Shaping a minibinder against a VOC family protein

A leucine ends the target's chain, next to an arginine, and offers a binder both a greasy side chain and backbone atoms for hydrogen bonding. The target is a VOC family protein from Microbacteriaceae, possibly a single domain of it, and the binder is a helical miniprotein of 63 residues. All structures and binding outcomes here are computed predictions, and none comes from an assay.

Target sequence: MTGSPLAPRPPLPIQPVGSVFQVAYTCADARETALAWTASLGIGPWTVRGPFTAPGALYRGEPYRAELTVARTFDGALMIELIQQHDEEPSIFRDRTTAEGYGFHHVAVATNDFDTRARSLSEASGQAVFEDVLPTGARVAFFDGAPGQPGMVELVELTSAQSASYDSLRELCRTWDGTDPWRRL

Starting binder: MRKLTKSEKIFVKAVLKYIAKNYPDYLSFIDFDEDSDEFIDELSDDEKLDIVNNFLNKYGSIG

A model of the two together, with the target as the first chain:
């Protein structure tokens, strides 16, 4: 599928800070899923990282050991993220497993006021179950909802470098010529 | 041999500074001061991309 299946959309506005900007799924094979979705939905390219570990991350207060491959693309203003866990280590991606082990995992919100938004989410959802600091200096936290509620919420601190990373991928996807759909930075 | 876009330069510079501070062995081929980002100017765009890609494909983060 090449581009939108509907009439061409106008240039997408930059989403307001504090809005949902990402939906994320776990999957058995990130490359296979990414290429299948490119074929069926016309989205791409996918920027991939991994297999990697996040040695500074905390999962429920403990060192995080899971090894992941993560692929990201933008469909307009919406980031779509695919997460493949390569091992059986405890992780947020095993916490919200469907009966088949894969599927929708979380939405993400970016913020210029991480402390205030993290406090609001903590009051609504309980303390963060995952925390890390990204190589951009941006903080990230995941919040689990009440039992039975779908998915988690990820809060990302929008530093200038983190914003630049998102802007770069969004522009790459906007100008994509349909070739080389699976790439590193 | 690609050139970095403006946004890529901002992101890549931030990651290189993070590597210099927390994983200096990734930069052992450069004589640098971890409190300075002058070493970044000594790297070509290809070298910056290679370092950052190799790092993020081993010590990436969720976000």
């Amino acid at each position: 599928m090449t581009g939108s299946p509907l009439a061409p959309r106008p240039p997408l506005p930059i989403q307001p800070v504090g809005s949902v900007f990402q939906v994320a799924y776990t999957c058995a094979d990130a490359r296979e899923t990414a290429l299948a979705w490119t074929a069926s939905l016309g989205i791409g390219p996918w920027t991939v990282r991994g297999p990697f570990t996040a040695p500074g991350a905390l999962y429920r207060g403990e060192p995080y050991r899971a090894e992941l491959t993560v692929a990201r693309t933008f469909d307009g203003a919406l980031m779509i993220e695919l997460i493949q866990q390569h091992d059986e280590e405890p992780s947020i991606f095993r916490d919200r497993t469907t009966a088949e082990g894969y599927g929708f995992h979380h939405v993400a919100v970016a913020t210029n006021d991480f402390d205030t938004r993290a406090r609001s989410l903590s009051e609504a959802s309980g303390q963060a179950v995952f925390e890390d600091v990204l190589p951009t200096g941006a903080r990230v936290a995941f919040f689990d909802g009440a039992p039975g509620q779908p998915g988690m919420v990820e809060l990302v601190e929008l530093t200038s470098a983190q914003s630049a990373s998102y802007d770069s991928l969004r522009e790459l996807c906007r100008t994509w010529d349909g070739t080389d759909p699976w790439r590193r930075l | 041999m690609r050139k970095l876009t403006k946004s890529e330069k901002i992101f890549v510079k931030a990651v290189l500074k993070y590597i210099a501070k927390n994983y200096p062995d990734y930069l052992s081929f450069i004589d640098f001061d971890e409190d300075s980002d002058e070493f970044i100017d000594e790297l070509s765009d290809d070298e910056k991309l290679d370092i950052v890609n190799n790092f993020l494909n081993k010590y990436g983060s969720i976000g």

At the start, the binder's first helix lies against the target's Pro135, Thr136 and the helix bearing Ala164. Its third helix meets the target's Arg49, Arg184 and terminal Leu185, and its tail reaches a cluster of aromatic side chains. Each candidate adds changes to the current lead, initially this starting design, and is compared with it.

Is R2W/Y18I/D50E predicted to bind more strongly or more weakly than the current lead? Far more weakly. The binder's Tyr18 rests on the target's Pro135, while its Arg2 and Asp50 make little or no contact. The candidate has no reliable pose. Losing a ring against proline is a plausible cause, though the other changes may contribute.

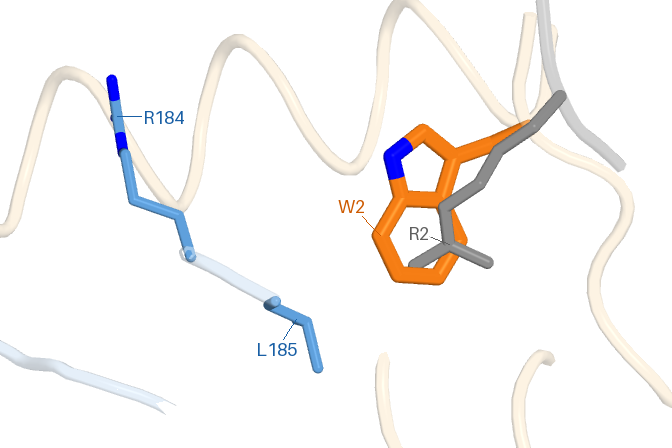
R2W overlaid on the earlier pose near Arg184 and Leu185, with the old side chain gray, the new one orange and target residues blue. Here and below, any dashes link polar atoms that lie close in one sampled model; a bond that most other predictions lack is treated as absent in the text.

Should S7N/L49M/N54D be prioritized? Yes, predicted binding rises, and it becomes the current lead. Binder Asn7 keeps serine's contact with target Ala164 but not Ser168, Met49 lets go of target Leu185, and binder position 54 stays clear of the interface. Nearby, the binder's Asn53 trades its hydrogen bond to the Leu185 backbone for one to target Arg49, and its Asn57 takes up that backbone. This rearrangement may explain the gain, but no single change can be credited.

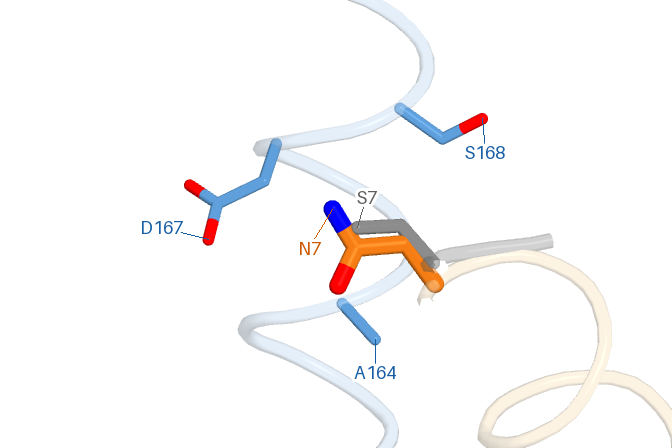
S7N beside the target's Ala164, Asp167 and Ser168.

Is predicted binding diminished by N57V/K58E/I62E? Yes, sharply, and no dependable pose remains. Valine cannot make the hydrogen bonds from binder Asn57 to the backbone of target Gly50 and Leu185. Glutamate at 62 would bring a charge into the target's hydrophobic pocket of Tyr64, Leu68, Phe93, Phe130 and Phe142. Either seems costlier than replacing binder Lys58, which bonds through its backbone.

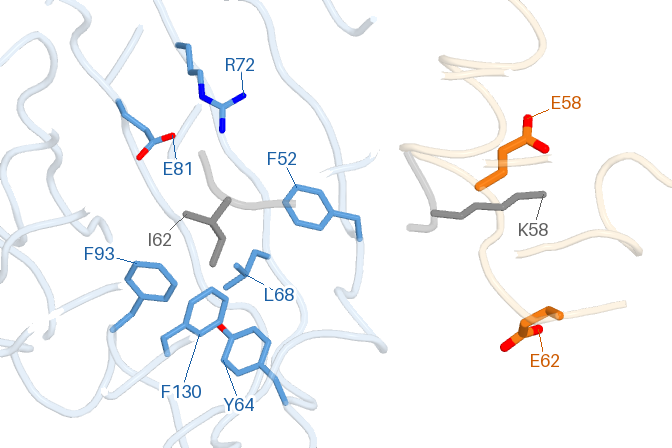
I62E and K58E overlaid on the earlier pose, with target residues including Phe52, Tyr64, Leu68, Phe93 and Phe130.

Is F11H/S28E/S61D expected to increase affinity? No, it is expected to stay about the same, and the changes are not kept. Binder Asp61 forms a salt bridge and a backbone hydrogen bond with target Arg72. However, His11 keeps only Ser165 of phenylalanine's target partners, losing Thr136, and binder Gly60 loses its backbone bond to target Thr53. Gains and losses may cancel. Glu28 makes no lasting contact.

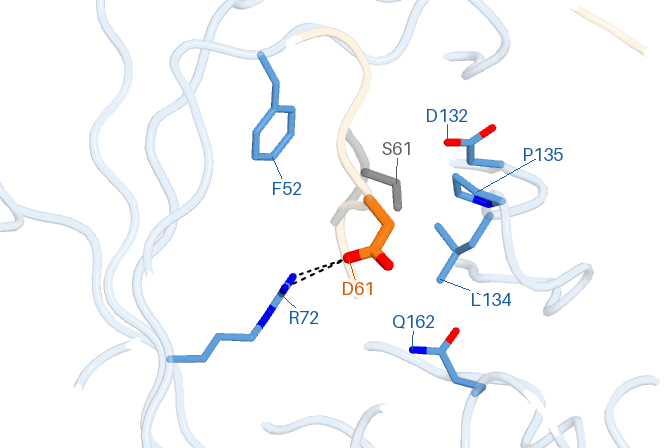
S61D with the target's Arg72, Asp132, Leu134 and Pro135.

Is N7D/E8D/I62A a stronger or weaker binder in the prediction? Weaker. Binder Ala62 still touches target Phe93 and Phe130, but is too short for Tyr64, Leu68 and Phe142. Binder Asp7 also sits near the like charge of target Asp167. Together these probably outweigh the new hydrogen bond from Asp8 to target Ser168.

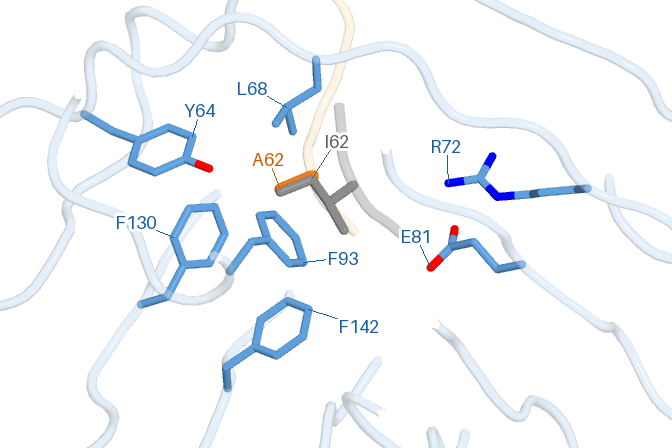
I62A among the target's Tyr64, Leu68, Phe93, Phe130 and Phe142.

Does N7H/N57D/K58L deserve priority? No, predicted binding falls steeply. Binder Asp57 gains salt bridges with target Arg49 and Arg184, but gives up the backbone bonds to Gly50 and Leu185. Unlike asparagine, aspartate has no side-chain hydrogen to donate. Binder positions 58 and 60 also lose their backbone pairing with target Thr53, and the wider reach of His7 along the target helix apparently cannot compensate.

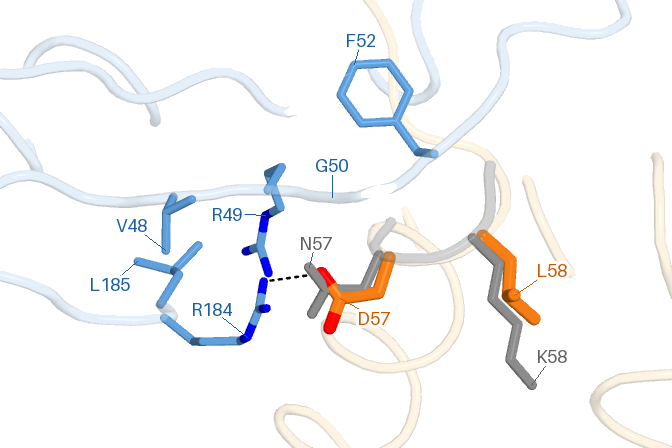
N57D and K58L near the target's Arg49, Gly50, Arg184 and Leu185.

Does G60I/S61W/I62S diminish modelled binding? Yes, severely, leaving no trustworthy pose. Binder Gly60 pairs with the backbone of target Thr53, and a branched residue may not fit that stretch of tail. Tryptophan adds bulk where Ser61 meets target Leu134, and serine is small and polar for the pocket that holds Ile62.

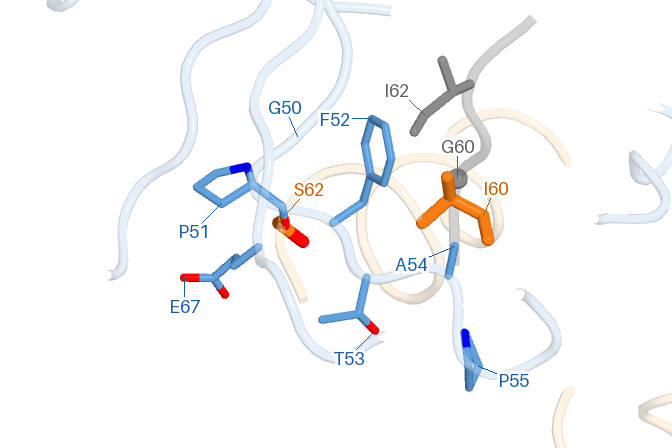
I62S and G60I overlaid on the earlier pose beside the target loop from Gly50 to Pro55.

Is higher affinity expected from N53F/K58S/I62A? No, a decrease is expected. Binder Phe53 still lies against target Leu185 but cannot hydrogen bond to Arg49, while Ser58 preserves the backbone bond to target Thr53. Ala62 again reaches only part of the pocket. Both candidates carrying it decline, which suggests that filling this space matters.

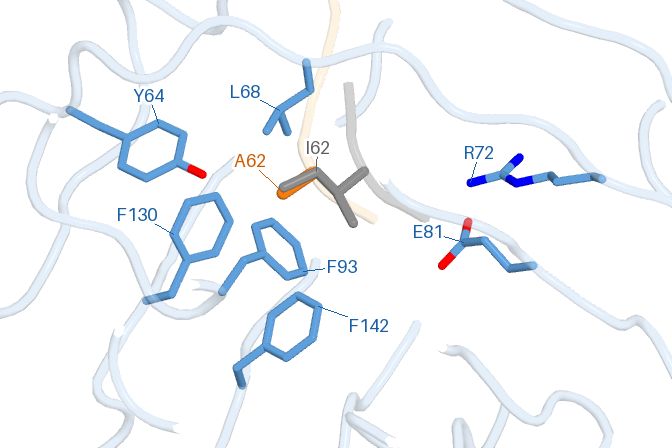
I62A with the target's Leu68, Phe93, Phe130 and Phe142.

Does N7Q/Y23V/Y59P come out stronger or weaker than the current lead? Much weaker in the prediction, with no settled pose. Binder Tyr59 lies on target Pro55, which Tyr23 also grazes, and both rings disappear. Proline may also distort the tail between the residues that bond to target Thr53. The effect of the longer Gln7, by target Ala164, cannot be separated from these.

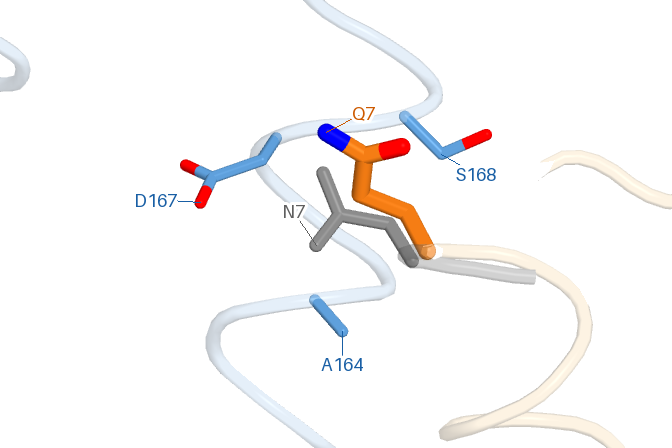
N7Q beside the target's Ala164, Asp167 and Ser168.

Should F11I/A14K/N53M be high on the list to make? No, predicted binding drops greatly, and the pose is uncertain. Binder Ala14 sits just off target Pro135, Thr136 and Ala161, where a long, charged lysine may lack room. Isoleucine replaces the ring that meets target Thr136 and Ser165, and methionine cannot reproduce binder Asn53's hydrogen bond to target Arg49.

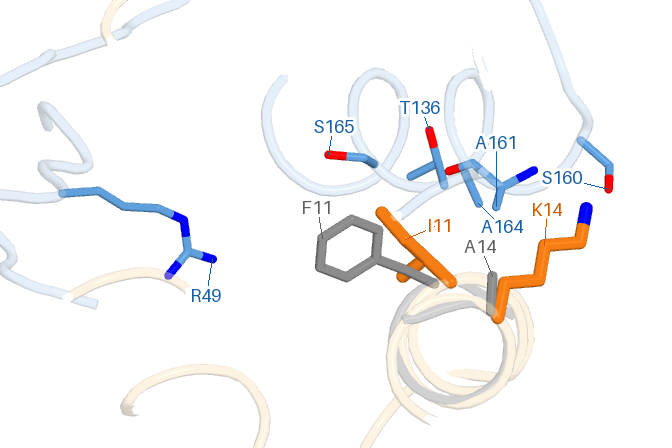
F11I and A14K overlaid on the earlier pose near the target's Thr136, Ala161, Ala164 and Ser165.

Is computed binding reduced in T5D/Y18L/F55E? Yes, heavily, and the binder has no convincing placement. Its Tyr18 rests on target Pro135 and its Phe55 brushes the same proline, so leucine and glutamate strip away the aromatic cover there. That seems more consequential than changing binder Thr5, which only skims target Ser168.

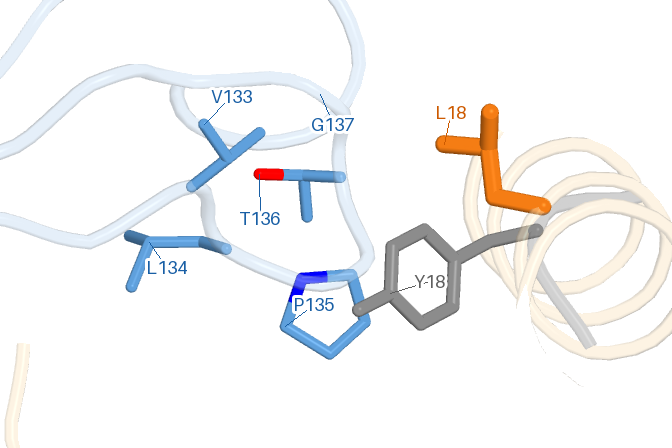
Y18L overlaid on the earlier pose by the target's Leu134, Pro135 and Thr136.

Is Y18W/N53D/Y59I expected to raise affinity? No, a large decrease is expected, without a reliable pose. Binder position 18 stays aromatic, so a ring beside target Pro135 is not sufficient in this company. Ile59 removes the ring on target Pro55, and Asp53 puts a charge where asparagine bonds to target Arg49. Which matters most is unresolved.

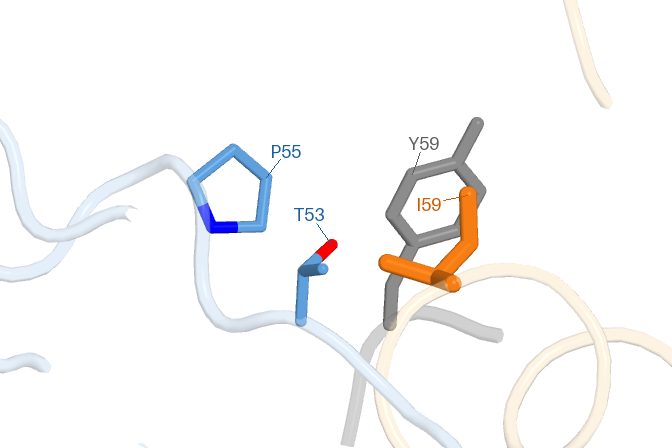
Y59I overlaid on the earlier pose beside the target's Thr53 and Pro55.

Is Y59T/G60F/S61Y modelled as stronger or weaker? Far weaker, again with no credible pose. Threonine offers target Pro55 less surface than tyrosine does, and bulky rings replace the binder's small Gly60 and Ser61. As with G60I/S61W/I62S, crowding the tail between target Thr53 and Leu134 is a likely problem.

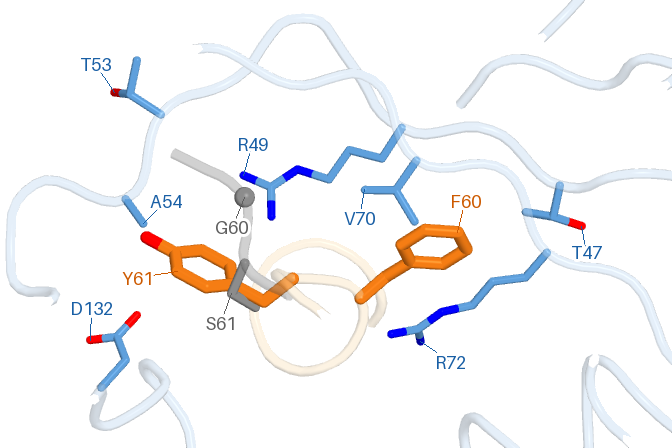
S61Y and G60F near the target's Arg49, Thr53, Arg72 and Asp132.

Is N53W/L56P/N57D worth prioritizing? No, predicted binding falls a long way. Binder Trp53 contacts target Leu185 but lacks the bond to Arg49. Pro56 loses leucine's contact with target Pro135 and probably strains the binder's third helix. Asp57 again exchanges hydrogen bonds to the target backbone for a salt bridge, here with Arg184, and binder Lys58 parts from target Thr53.

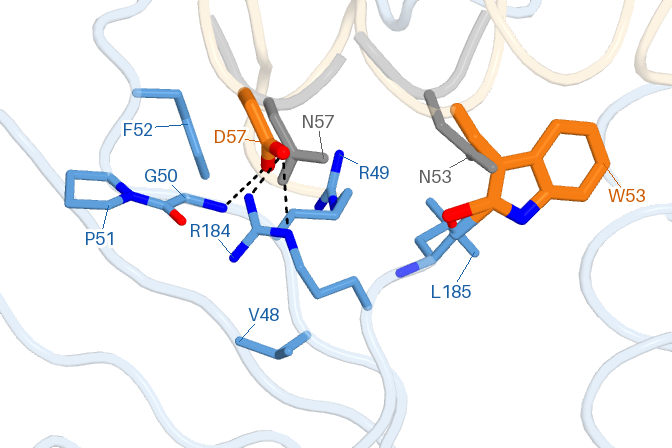
N57D and N53W with the target's Arg49, Gly50, Arg184 and Leu185.

Is predicted binding diminished in Y23I/N53D/Y59N? Yes, plainly. Binder Asp53 makes a salt bridge with target Arg184 and bonds to the Leu185 backbone, which binder Asn57 releases. Neither Ile23 nor Asn59 touches target Pro55, and the tail's backbone bonds to target Thr53 vanish. Tyr59 may therefore help hold the tail in register.

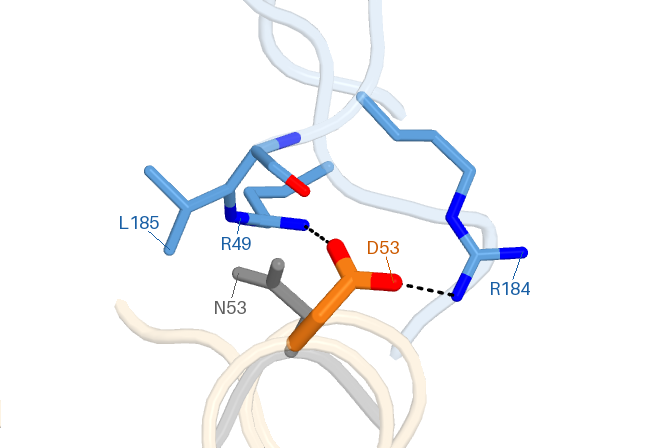
N53D among the target's Arg49, Arg184 and Leu185.

Is F11H/V12Y/S61D expected to increase affinity? Yes, an increase is expected, and it becomes the current lead. Binder Asp61 pairs with target Arg72 and contacts Leu134 and Pro135, while His11 meets target Ser165. Binder Ala14 now reaches target Thr136, Asn57 adds a hydrogen bond to target Arg184, and Gly60's backbone bond is not lost this time. The earlier, neutral F11H/S28E/S61D differs only at binder positions 12 and 28. Neither makes steady contact, so direct contacts do not explain why this combination fares better.

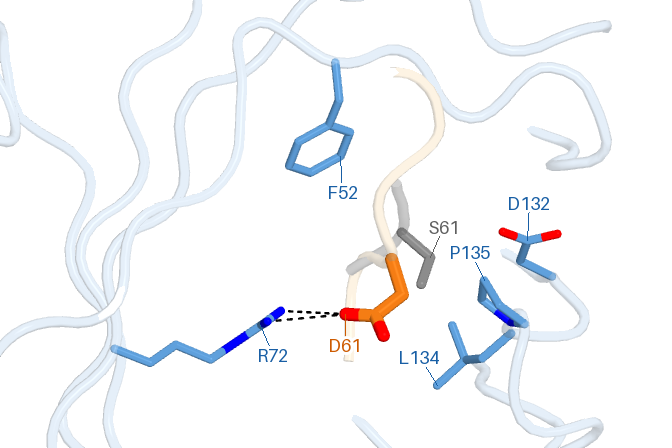
S61D beside the target's Phe52, Arg72, Leu134 and Pro135.

The best design overall carries S7N/F11H/V12Y/L49M/N54D/S61D. It is predicted to bind far better than the starting design, with a confidently modelled interface.

Final binder: MRKLTKNEKIHYKAVLKYIAKNYPDYLSFIDFDEDSDEFIDELSDDEKMDIVNDFLNKYGDIG

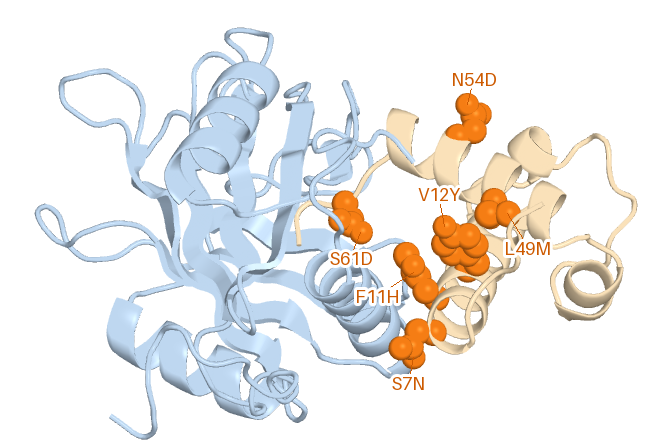
The final complex, with the target pale blue, the binder pale orange and side chains that differ from the start as orange spheres.

What does this target want from a binder? Since changes come in groups, each preference is an inference. The predictions favor a substantial hydrophobic side chain, here isoleucine, at binder position 62, filling the pocket around target Phe93, Phe130 and Phe142. They favor asparagines at binder positions 53 and 57 to hydrogen bond with target Arg49, Arg184 and the backbone of Gly50 and Leu185. The binder's Tyr18, Phe55 and Leu56 cover target Pro135, and its Tyr59 covers Pro55. Small residues suit binder positions 14 and 60, and aspartate at 61 complements target Arg72, though that pairing does not guarantee a gain.

The predictions disfavor shrinking or charging binder position 62, crowding 60 and 61, placing proline at 56 or 59, and replacing the tyrosines that face the target's prolines. They also disfavor candidates that gain salt bridges at the expense of hydrogen bonds to the target's backbone.